# Swapping side chains on a nanobody against a DUF2703 protein

The starting design was a 122-residue nanobody, modelled with its CDR2 lying along a strand of the target, a DUF2703 domain-containing protein from Natrialbaceae.

Target sequence: MTPETDARAHPNVDVETMSPDAYRTRTLRVDFLFLDRNDCDRCSGTEDSLHRAIDRLAPLFDDLGVEIVVRNVRVETAADARRTRLASSPTIRIDGRDVQPAIDESPCNSCSDLCGGETGVDCRTWLFDGERHSRAPVALLVDALLRAAFSDRWERYGTRERDAETGDPYRLPENLRTFFEATERGQGGENETEPCC

Starting nanobody: QVQLVETGGGLVQAGGSLRLSCAASGNISGINAMGWYRQAPGKQRELVAAIKSSGVKIYADSVQGRFTISRDNAKNAVYLQMNSLTPEDTAVYFCNAKRTPSVIGSEDADYWGQGTQVTVSS

The two are predicted to dock like this:
């Protein structure tokens, strides 16, 4: 059984289309989606891992005619989350496909969780080599970038995440709903907070 | 120590264009990326665009397709071509330079210019 969504083989590759005369500059689009919040060490750590992975691969990709363009997508509102179909923060997509479509989360360790809890949110955890990581491992991201660059069938991995027009109806995850509701109450509601840490 | 000099801000009508320039001087070895952040009244400072020493370009979602970042390595300068400007692009634009994240905790974090005002009128 050979699922059409599995692009590890070359089922539709024509040898003549892979000739040097058929080369075109290819743009690999990397989206980094994150909730608009300050002081998220796990989110910034994953961003750092992404850029370390990109820096390691850039000379190779330049030789291959592969241009990398990164898009930073700040998610400020529930409407932004719906527009981008954000499932967990942070999210990394390559050509619209989540590098790890299975969602796993844990509480973010920060003083904000102690200072009121209403701005706290679960952050994405990353599964790699049989272990959970609070920050995406560089190796996970290098692997994803290499597969995206060398597979004409990258779209067979994960579901493309674009806008609501092309996918299943988006349902705001409970974790995100709680976060946005707490943010709105904090702006216009009660101001009692404990000293942080 | 790195010094960043910005030019090119100003007032422009909606639909118009501006080009920002930023030149770096001083101890520029080890700078991994240069680019622009912006801060509008009442909003947090946000990344607009950056170009890494590798040539990789990074854009905020809100400017993708309208703004183009480029670099002149001989002058250690980066440029931001801003097209199809709208009033929502009104902000102070800050040139920024970053060194690679250090495996040693003694590296400087970020360097900033003084900022240049961009105002887009309707």
């Amino acid at each position: 059984m050979t699922p059409e969504t599995d692009a590890r083989a070359h089922p539709n590759v024509d040898v003549e289309t892979m000739s040097p005369d058929a080369y075109r500059t290819r743009t690999l689009r990397v989206d980094f989606l994150f909730l608009d919040r300050n002081d998220c060490d796990r989110c910034s750590g994953t961003e750092d891992s992404l850029h370390r992975a990109i820096d390691r691969l850039a000379p190779l990709f330049d030789d291959l005619g592969v241009e990398i363009v990164v898009r930073n997508v700040r998610v400020e509102t529930a409407a932004d989350a719906r527009r981008t179909r954000l499932a967990s923060s942070p999210t990394i997509r390559i050509d619209g496909r989540d590098v790890q479509p299975a969602i796993d989360e844990s509480p973010c360790n920060s003083c904000s969780d102690l200072c009121g809890g209403e701005t706290g949110v679960d952050c994405r955890t990353w599964l790699f080599d049989g272990e959970r990581h609070s920050r995406a491992p560089v190796a996970l991201l290098v692997d994803a970038l290499l597969r995206a660059a060398f597979s004409d069938r990258w779209e067979r991995y994960g579901t493309r995440e674009r806008d609501a027009e092309t996918g299943d109806p988006y349902r705001l995850p409970e974790n995100l709903r709680t976060f946005f509701e707490a943010t709105e109450r904090g702006q216009g509601g009660e101001n009692e907070t404990e000293p942080c840490c | 120590q790195v010094q960043l000099v910005e030019t090119g801000g100003g007032l422009v009508q909606a639909g118009g264009s501006l080009r920002l320039s930023c030149a770096a001087s001083g101890n520029i070895s080890g700078i991994n990326a240069m680019g622009w952040y912006r801060q509008a009244p009442g909003k947090q400072r946000e990344l607009v665009a950056a170009i890494k020493s590798s040539g990789v370009k990074i854009y905020a979602d809100s400017v993708q397709g309208r703004f183009t970042i480029s670099r002149d390595n001989a002058k250690n300068a980066v440029y931001l071509q801003m097209n199809s400007l709208t009033p929502e692009d009104t902000a102070v634009y800050f040139c920024n330079a970053k060194r690679t994240p250090s495996v040693i905790g003694s590296e400087d974090a970020d360097y900033w210019g003084q900022g240049t005002q961009v105002t887009v009128s309707s």

Every structure and outcome here was computed by comparing predicted complexes, and none was measured. Numbering is sequential along each chain and follows no antibody scheme.

The binder's K57, Y59 and D61 formed backbone hydrogen bonds with target V70 and N72, and D61 also made salt bridges to target R71 and R83. Binder V56 and I58 rested against the strand and a neighbouring helix, where binder K52 touched target H51 and paired with D55.

Each candidate was built on the best design so far, called the template.

## K57Q/P101I

Binder K57 bonded to the backbone of target V70, while P101 in CDR3 had no steady partner. The K57Q/P101I variant showed greatly reduced predicted binding. No reliable pose emerged, so contacts could not explain the loss, and the starting design remained the template.

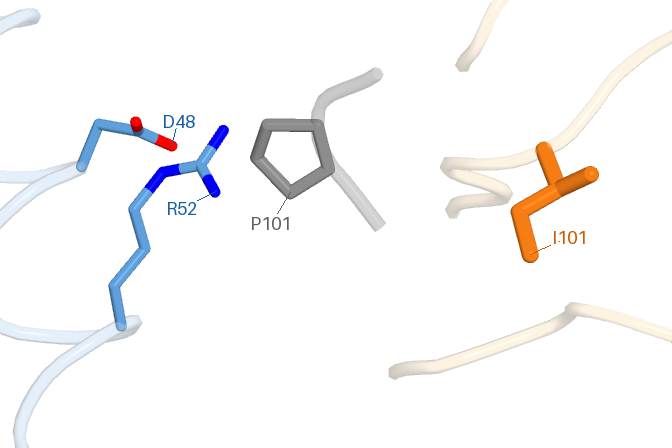
P101I laid onto the earlier pose, with the old side chain gray, the new one orange, and target D48 and R52 blue. Only one of the repeated predictions is pictured each time, with dashes for its possible hydrogen bonds; a bond that most other predictions lack is treated as absent in the text.

## G55N/I58V

In CDR2, G55 had no steady contact and I58 touched target H51 and V70. For G55N/I58V, we'd expect stronger binding than the template's. N55 found no steady partner, and V58 kept only V70. The smaller valine may have fitted better beside the helix, though neither swap was tested alone. Both were carried forward.

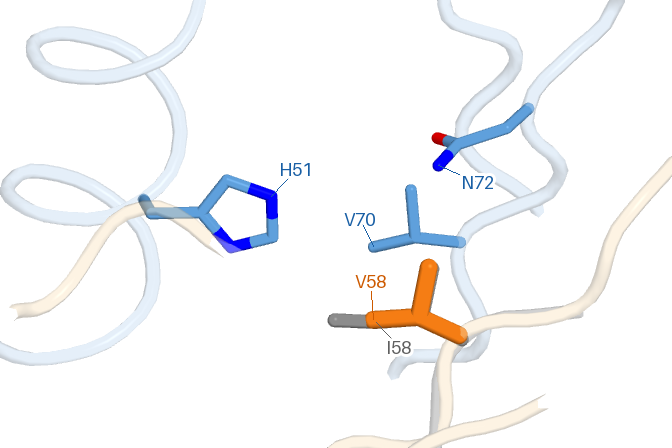
I58V beside target H51, V70 and N72.

## I104F

I104 in CDR3 made no lasting contact. With I104F, the binder's modelled hold was essentially unchanged. The ring reached target F32, F34 and E47, and a backbone hydrogen bond formed with E47. These added contacts brought no clear benefit, and the template stayed.

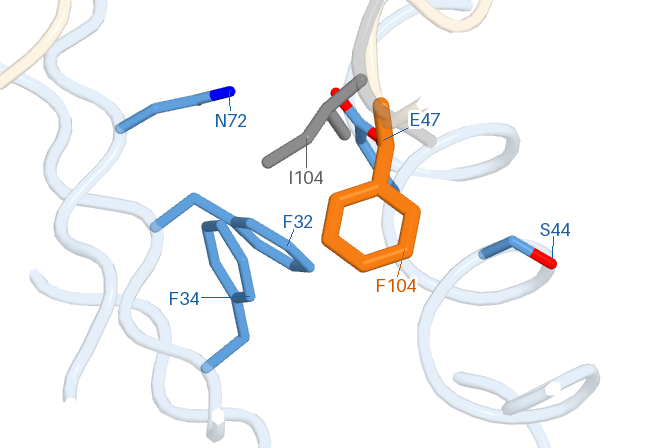
I104F among target F32, F34, S44, E47 and N72.

## S102H/V103N

Neither S102 nor V103 in CDR3 engaged the target steadily. With S102H/V103N, the binder was predicted to grip better. H102 leaned on target R52, N103 grazed target D48, and binder I104 now met target H51. Together the swaps seem to have settled CDR3 against the helix, and this candidate became the template.

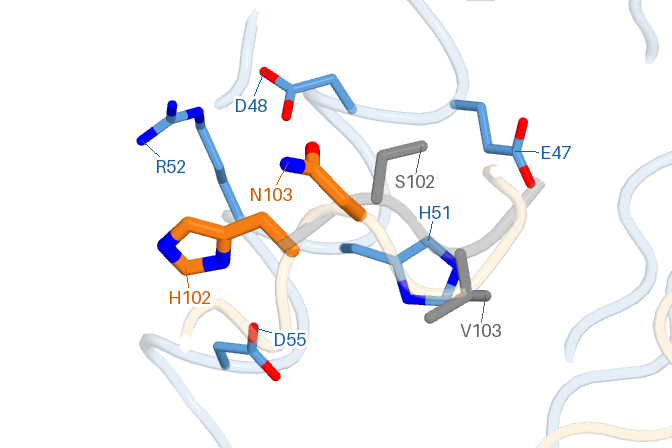
S102H/V103N facing target E47, D48, H51, R52 and D55.

## K57R/Y59S

Binder K57 by now had a salt bridge to target E67 and backbone bonds to I68 and V70, while binder Y59 lay against target V69. As for K57R/Y59S, it made little predicted difference and was not kept. The E67, I68 and V69 contacts disappeared, but backbone bonds to target V70 and N72 survived, which may have been enough with a positive charge still at binder position 57.

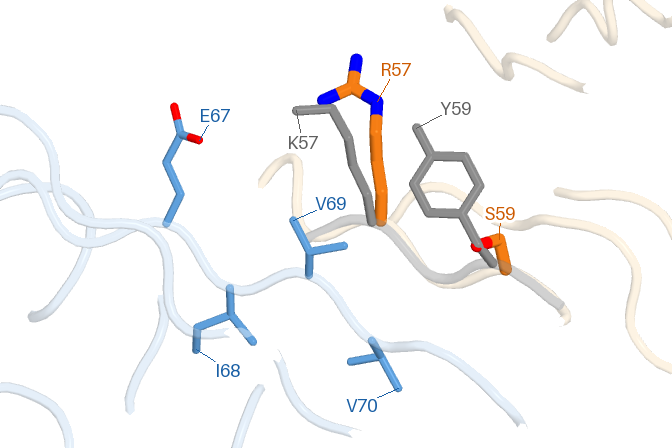
K57R/Y59S along target E67, I68, V69 and V70.

## N55F

Binder N55 only brushed target I68. The N55F variant showed much weaker computed binding and was dropped. F55 touched target R24, D62, G65, V66 and E67 and bonded to the backbone of I68. Putting a large hydrophobic ring among charged side chains may have cost more than those contacts returned.

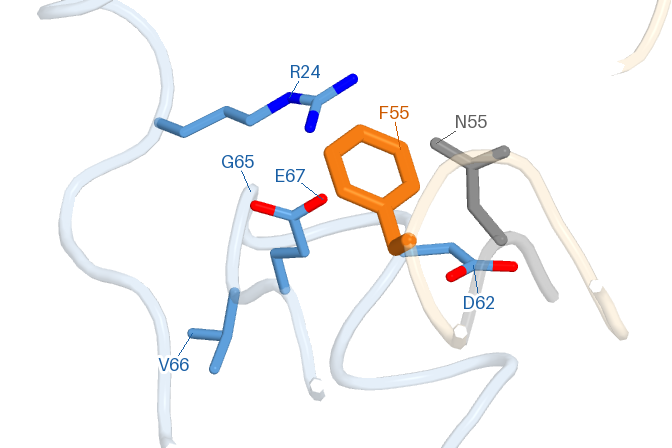
N55F near target R24, D62 and E67, with the old binder laid onto the new pose.

## Y59E/H102K

Binder Y59 rested on target V69, and binder H102 on target R52. For Y59E/H102K, we'd expect weaker binding, so the template stood. E59 kept its predecessor's contacts and added target R71, but K102 had no steady partner, and binder Q64 and I104 lost target R71 and H51 respectively. Repulsion between the lysine and target R52 is plausible, though either swap could have been responsible.

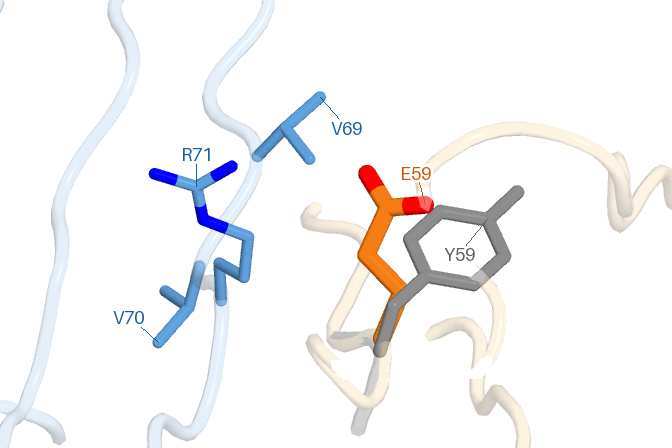
Y59E beside target V69, V70 and R71.

## K57P/Y59F

Binder K57 and Y59 supplied backbone bonds to target I68, V70 and N72. With K57P/Y59F, the predicted hold loosened sharply, and the pair was discarded. The binder could not be placed with confidence. Proline lacks a backbone amide hydrogen and suits strands poorly, so it may have disrupted the pairing.

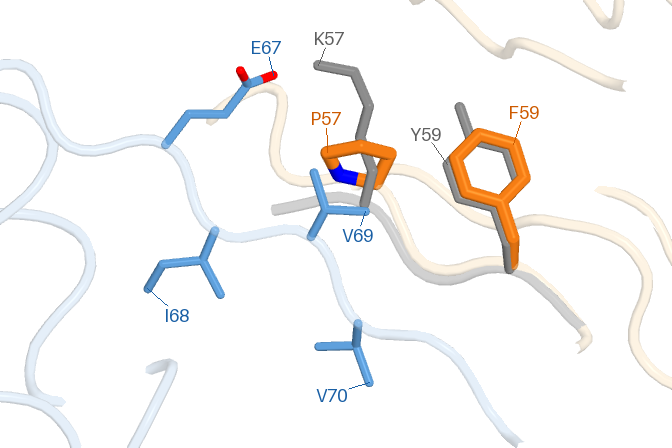
K57P/Y59F laid onto the earlier pose, beside target E67 through V70.

## N55T/H102Y

Binder N55 skimmed target I68, and binder H102 touched target R52. With N55T/H102Y, the modelled grip was far worse, and neither swap was kept. T55 met target D62, E67 and the I68 backbone, while Y102 found no steady contact. Binder K57 lost its salt bridge and I104 left target H51, suggesting that both loops were disturbed.

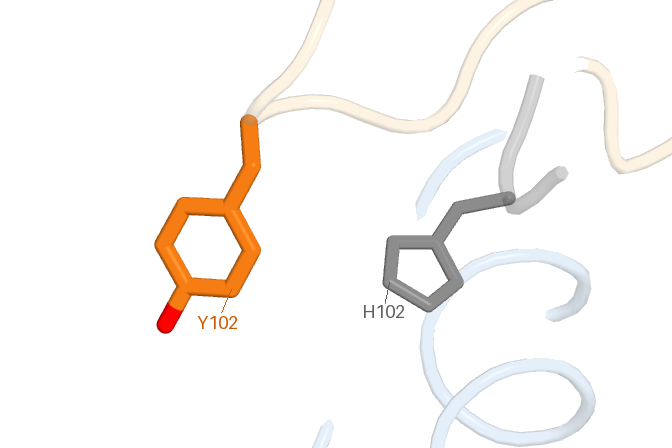
H102Y with the old binder laid onto the new pose and no target residue close enough to draw.

## K57I

Consider K57I, which replaced the binder lysine paired with target E67. It hurt predicted binding badly and was dropped. I57 retained only the backbone bond to target V70. Arginine had lost the same contacts without evident harm in K57R/Y59S, so positive charge here may matter more than that particular salt bridge.

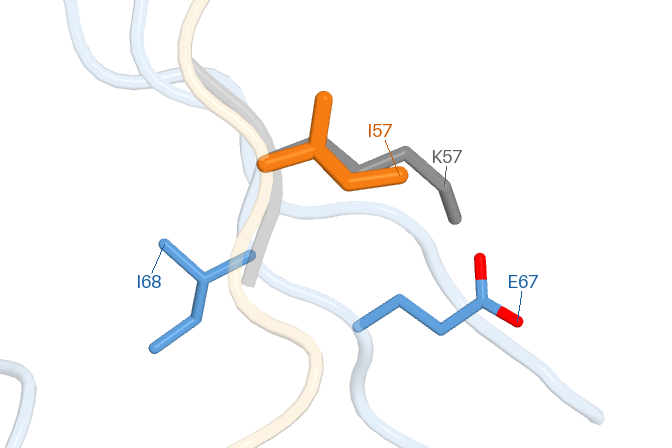
K57I next to target E67 and I68.

## V58I/G105D

Binder V58 sat against target V70, and binder G105 just reached target E47. The V58I/G105D variant showed reduced predicted binding and was set aside. Binder I58 and K52 gained contact with target H51 as I104 lost it, and D105 had no steady partner. Crowding at H51 or an acid near E47 could explain the decline.

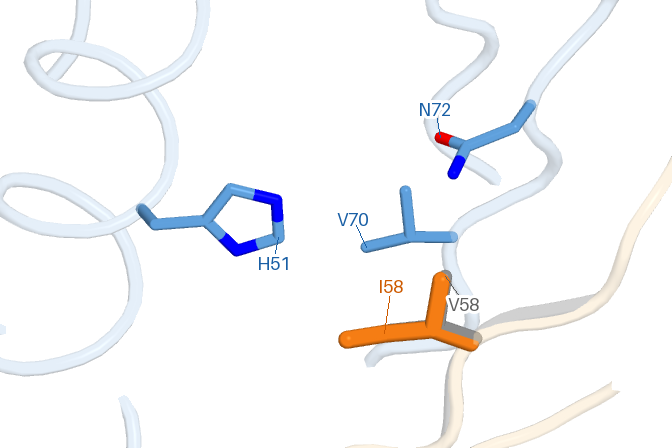
V58I with target H51, V70 and N72.

## V58L/G105L

The same binder residues changed again, V58 against target V70 and G105 near target E47. For V58L/G105L, we'd expect far weaker binding than that of the template, which stayed. L58 extended to target H51, and L105 made no lasting contact. Extra bulk at 58 or lost glycine flexibility at 105 may have been the cost.

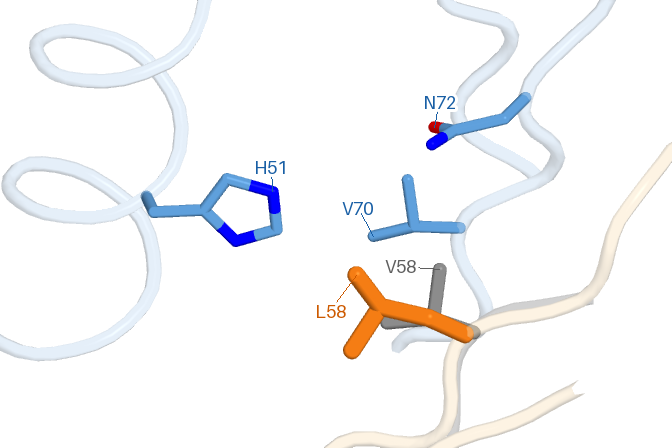
V58L with target H51, V70 and N72.

## K52N/V58I

Binder K52 hydrogen-bonded to target H51 and formed a salt bridge with D55, while binder V58 touched target V70. With K52N/V58I, the computed hold loosened greatly, and the pair was not kept. N52 scarcely reached D55, I58 stayed on V70, and binder I104 lost H51. Binder S54 picked up target A58 and P59, probably too little to replace the charge pair.

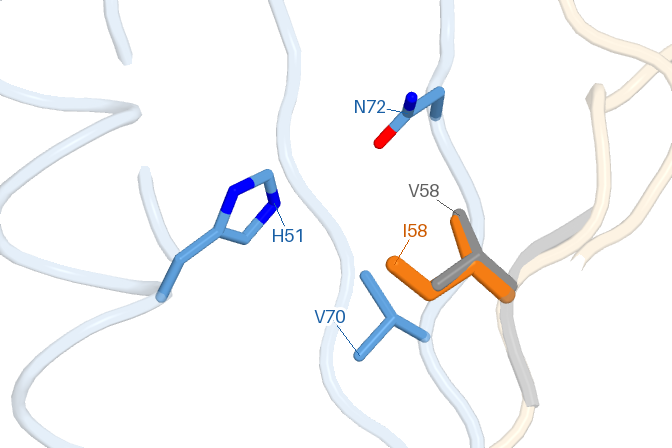
The V58I swap of K52N/V58I, near target H51, V70 and N72.

## I104F alongside H102 and N103

In the current template, binder I104 lay against target H51. With I104F, this binder was predicted to grip better. F104 kept H51 and added a backbone hydrogen bond to target E47. Binder K52 and L47 settled against target H51 and N72 respectively, although binder E46 approached the like-charged target E76.

This swap had been neutral earlier, so H102 and N103 probably positioned the loop to make use of the ring. The candidate became the template.

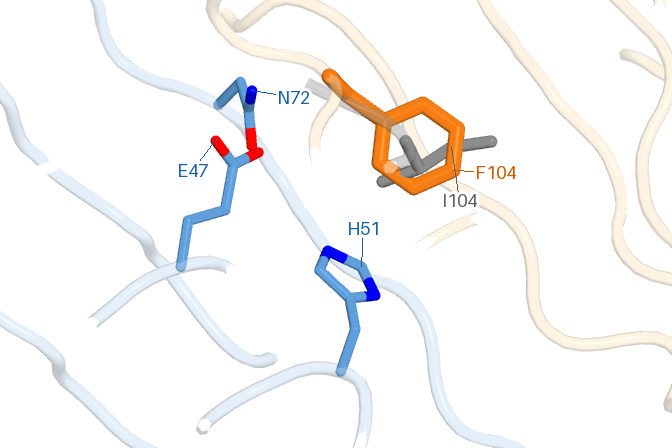
I104F near target E47, H51 and N72, with the old binder laid onto the new pose.

## H102K/N103R

Next came H102K/N103R. Binder H102 now hydrogen-bonded to target D48 and D55 and touched H51 and R52, while binder N103 rested on target E47. The pair hurt predicted binding and was dropped. R103 reached target S44 and E47, but K102 lacked histidine's hydrogen bonds and sat near positive R52, a likely penalty. Binder G105 also lost its backbone bond to E47.

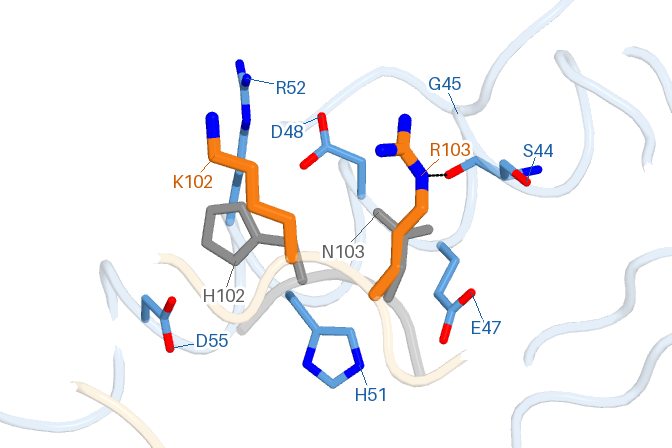
H102K/N103R facing target S44, E47, D48, R52 and D55.

## K52H/K57W

Binder K52 and K57 formed salt bridges with target D55 and E67 respectively. The K52H/K57W variant showed far poorer modelled binding, leaving the template in place. H52 hydrogen-bonded to D55 and W57 lay on E67, but the pose shifted, bringing binder S54 and N55 to target D62. Losing both charge pairs probably contributed.

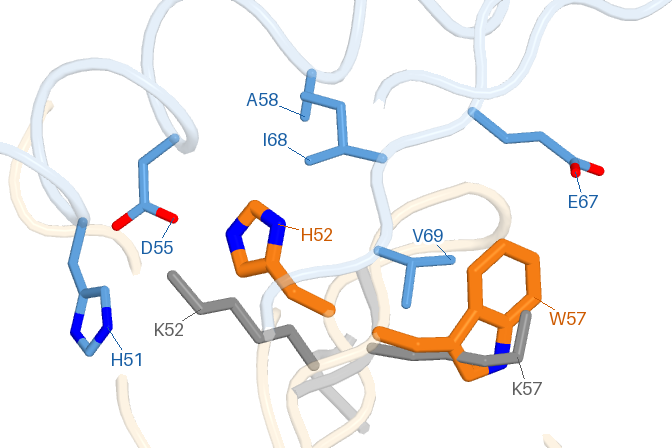
K52H/K57W with target H51, D55, E67 and I68.

## K52S

Binder K52 engaged target H51 and D55. For K52S, we'd expect much weaker binding, and it was not adopted. Serine made no steady contact, and binder H102 lost its hydrogen bond to target D48. New contacts from binder S54 and N55 did not compensate, suggesting that lysine's reach and charge anchored the helix.

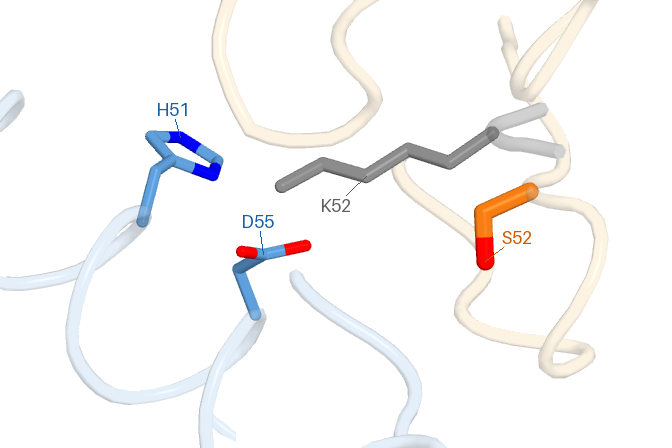
K52S opposite target H51 and D55.

## N103Y

Binder N103 touched target E47. With N103Y, the predicted hold loosened, and the swap was left out. Y103 added target H51 and a backbone bond to E47, and binder F104 reached target F34 and C43. However, binder K52 stopped packing against H51, and binder K57 lost its bonds to target E67 and I68. CDR3 seems to have gained at CDR2's expense.

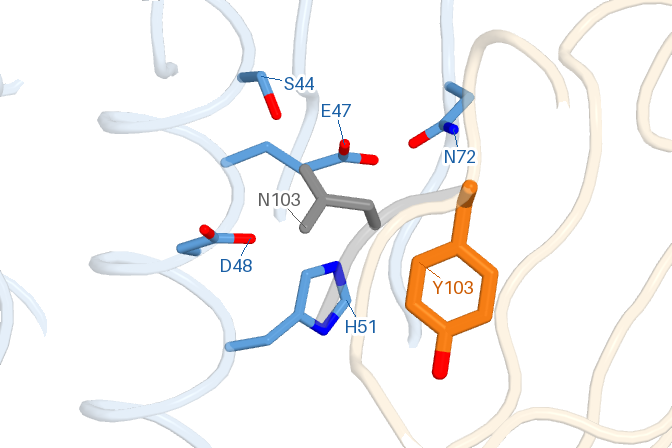
N103Y among target S44, E47, D48, H51 and N72.

## The resulting design: G55N/I58V/S102H/V103N/I104F

The best design overall had a confidently modelled interface and was predicted to bind far better than the start.

Final sequence: QVQLVETGGGLVQAGGSLRLSCAASGNISGINAMGWYRQAPGKQRELVAAIKSSNVKVYADSVQGRFTISRDNAKNAVYLQMNSLTPEDTAVYFCNAKRTPHNFGSEDADYWGQGTQVTVSS

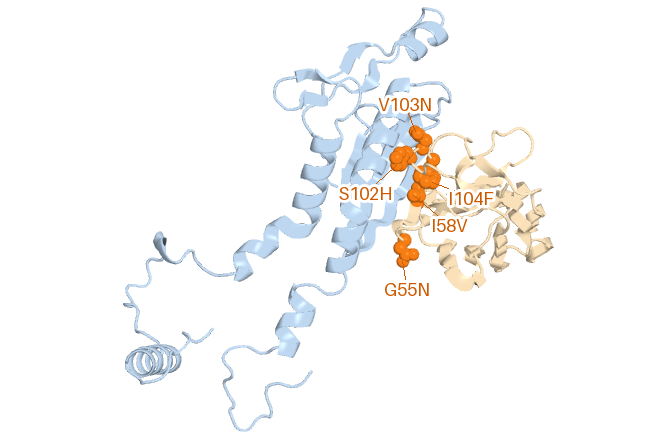
The final complex, with the target pale blue, the binder pale orange and the side chains changed from the start as orange spheres.

## What this target wants from a binder

The predictions favor backbone pairing between binder positions 57, 59 and 61 and the target strand from I68 to N72, supported by hydrophobic packing from V56 and V58. They favor lysine at 52, reaching target D55, and a long positive side chain at 57, near target E67. Valine looked preferable to larger residues at 58, although that position never changed alone.

Along the target helix, they favor histidine at binder position 102 for hydrogen bonds to D48 and D55, a modest polar residue at 103, and phenylalanine at 104 once those neighbours are present. Glycine at 105, bonded through the backbone to target E47, is probably worth keeping.

The predictions argue against a short neutral residue at 52, a hydrophobic residue or proline at 57, and a bulky ring at 55 or 103. Those rings added contacts while predicted binding fell, so judge a swap by what it does to the whole interface.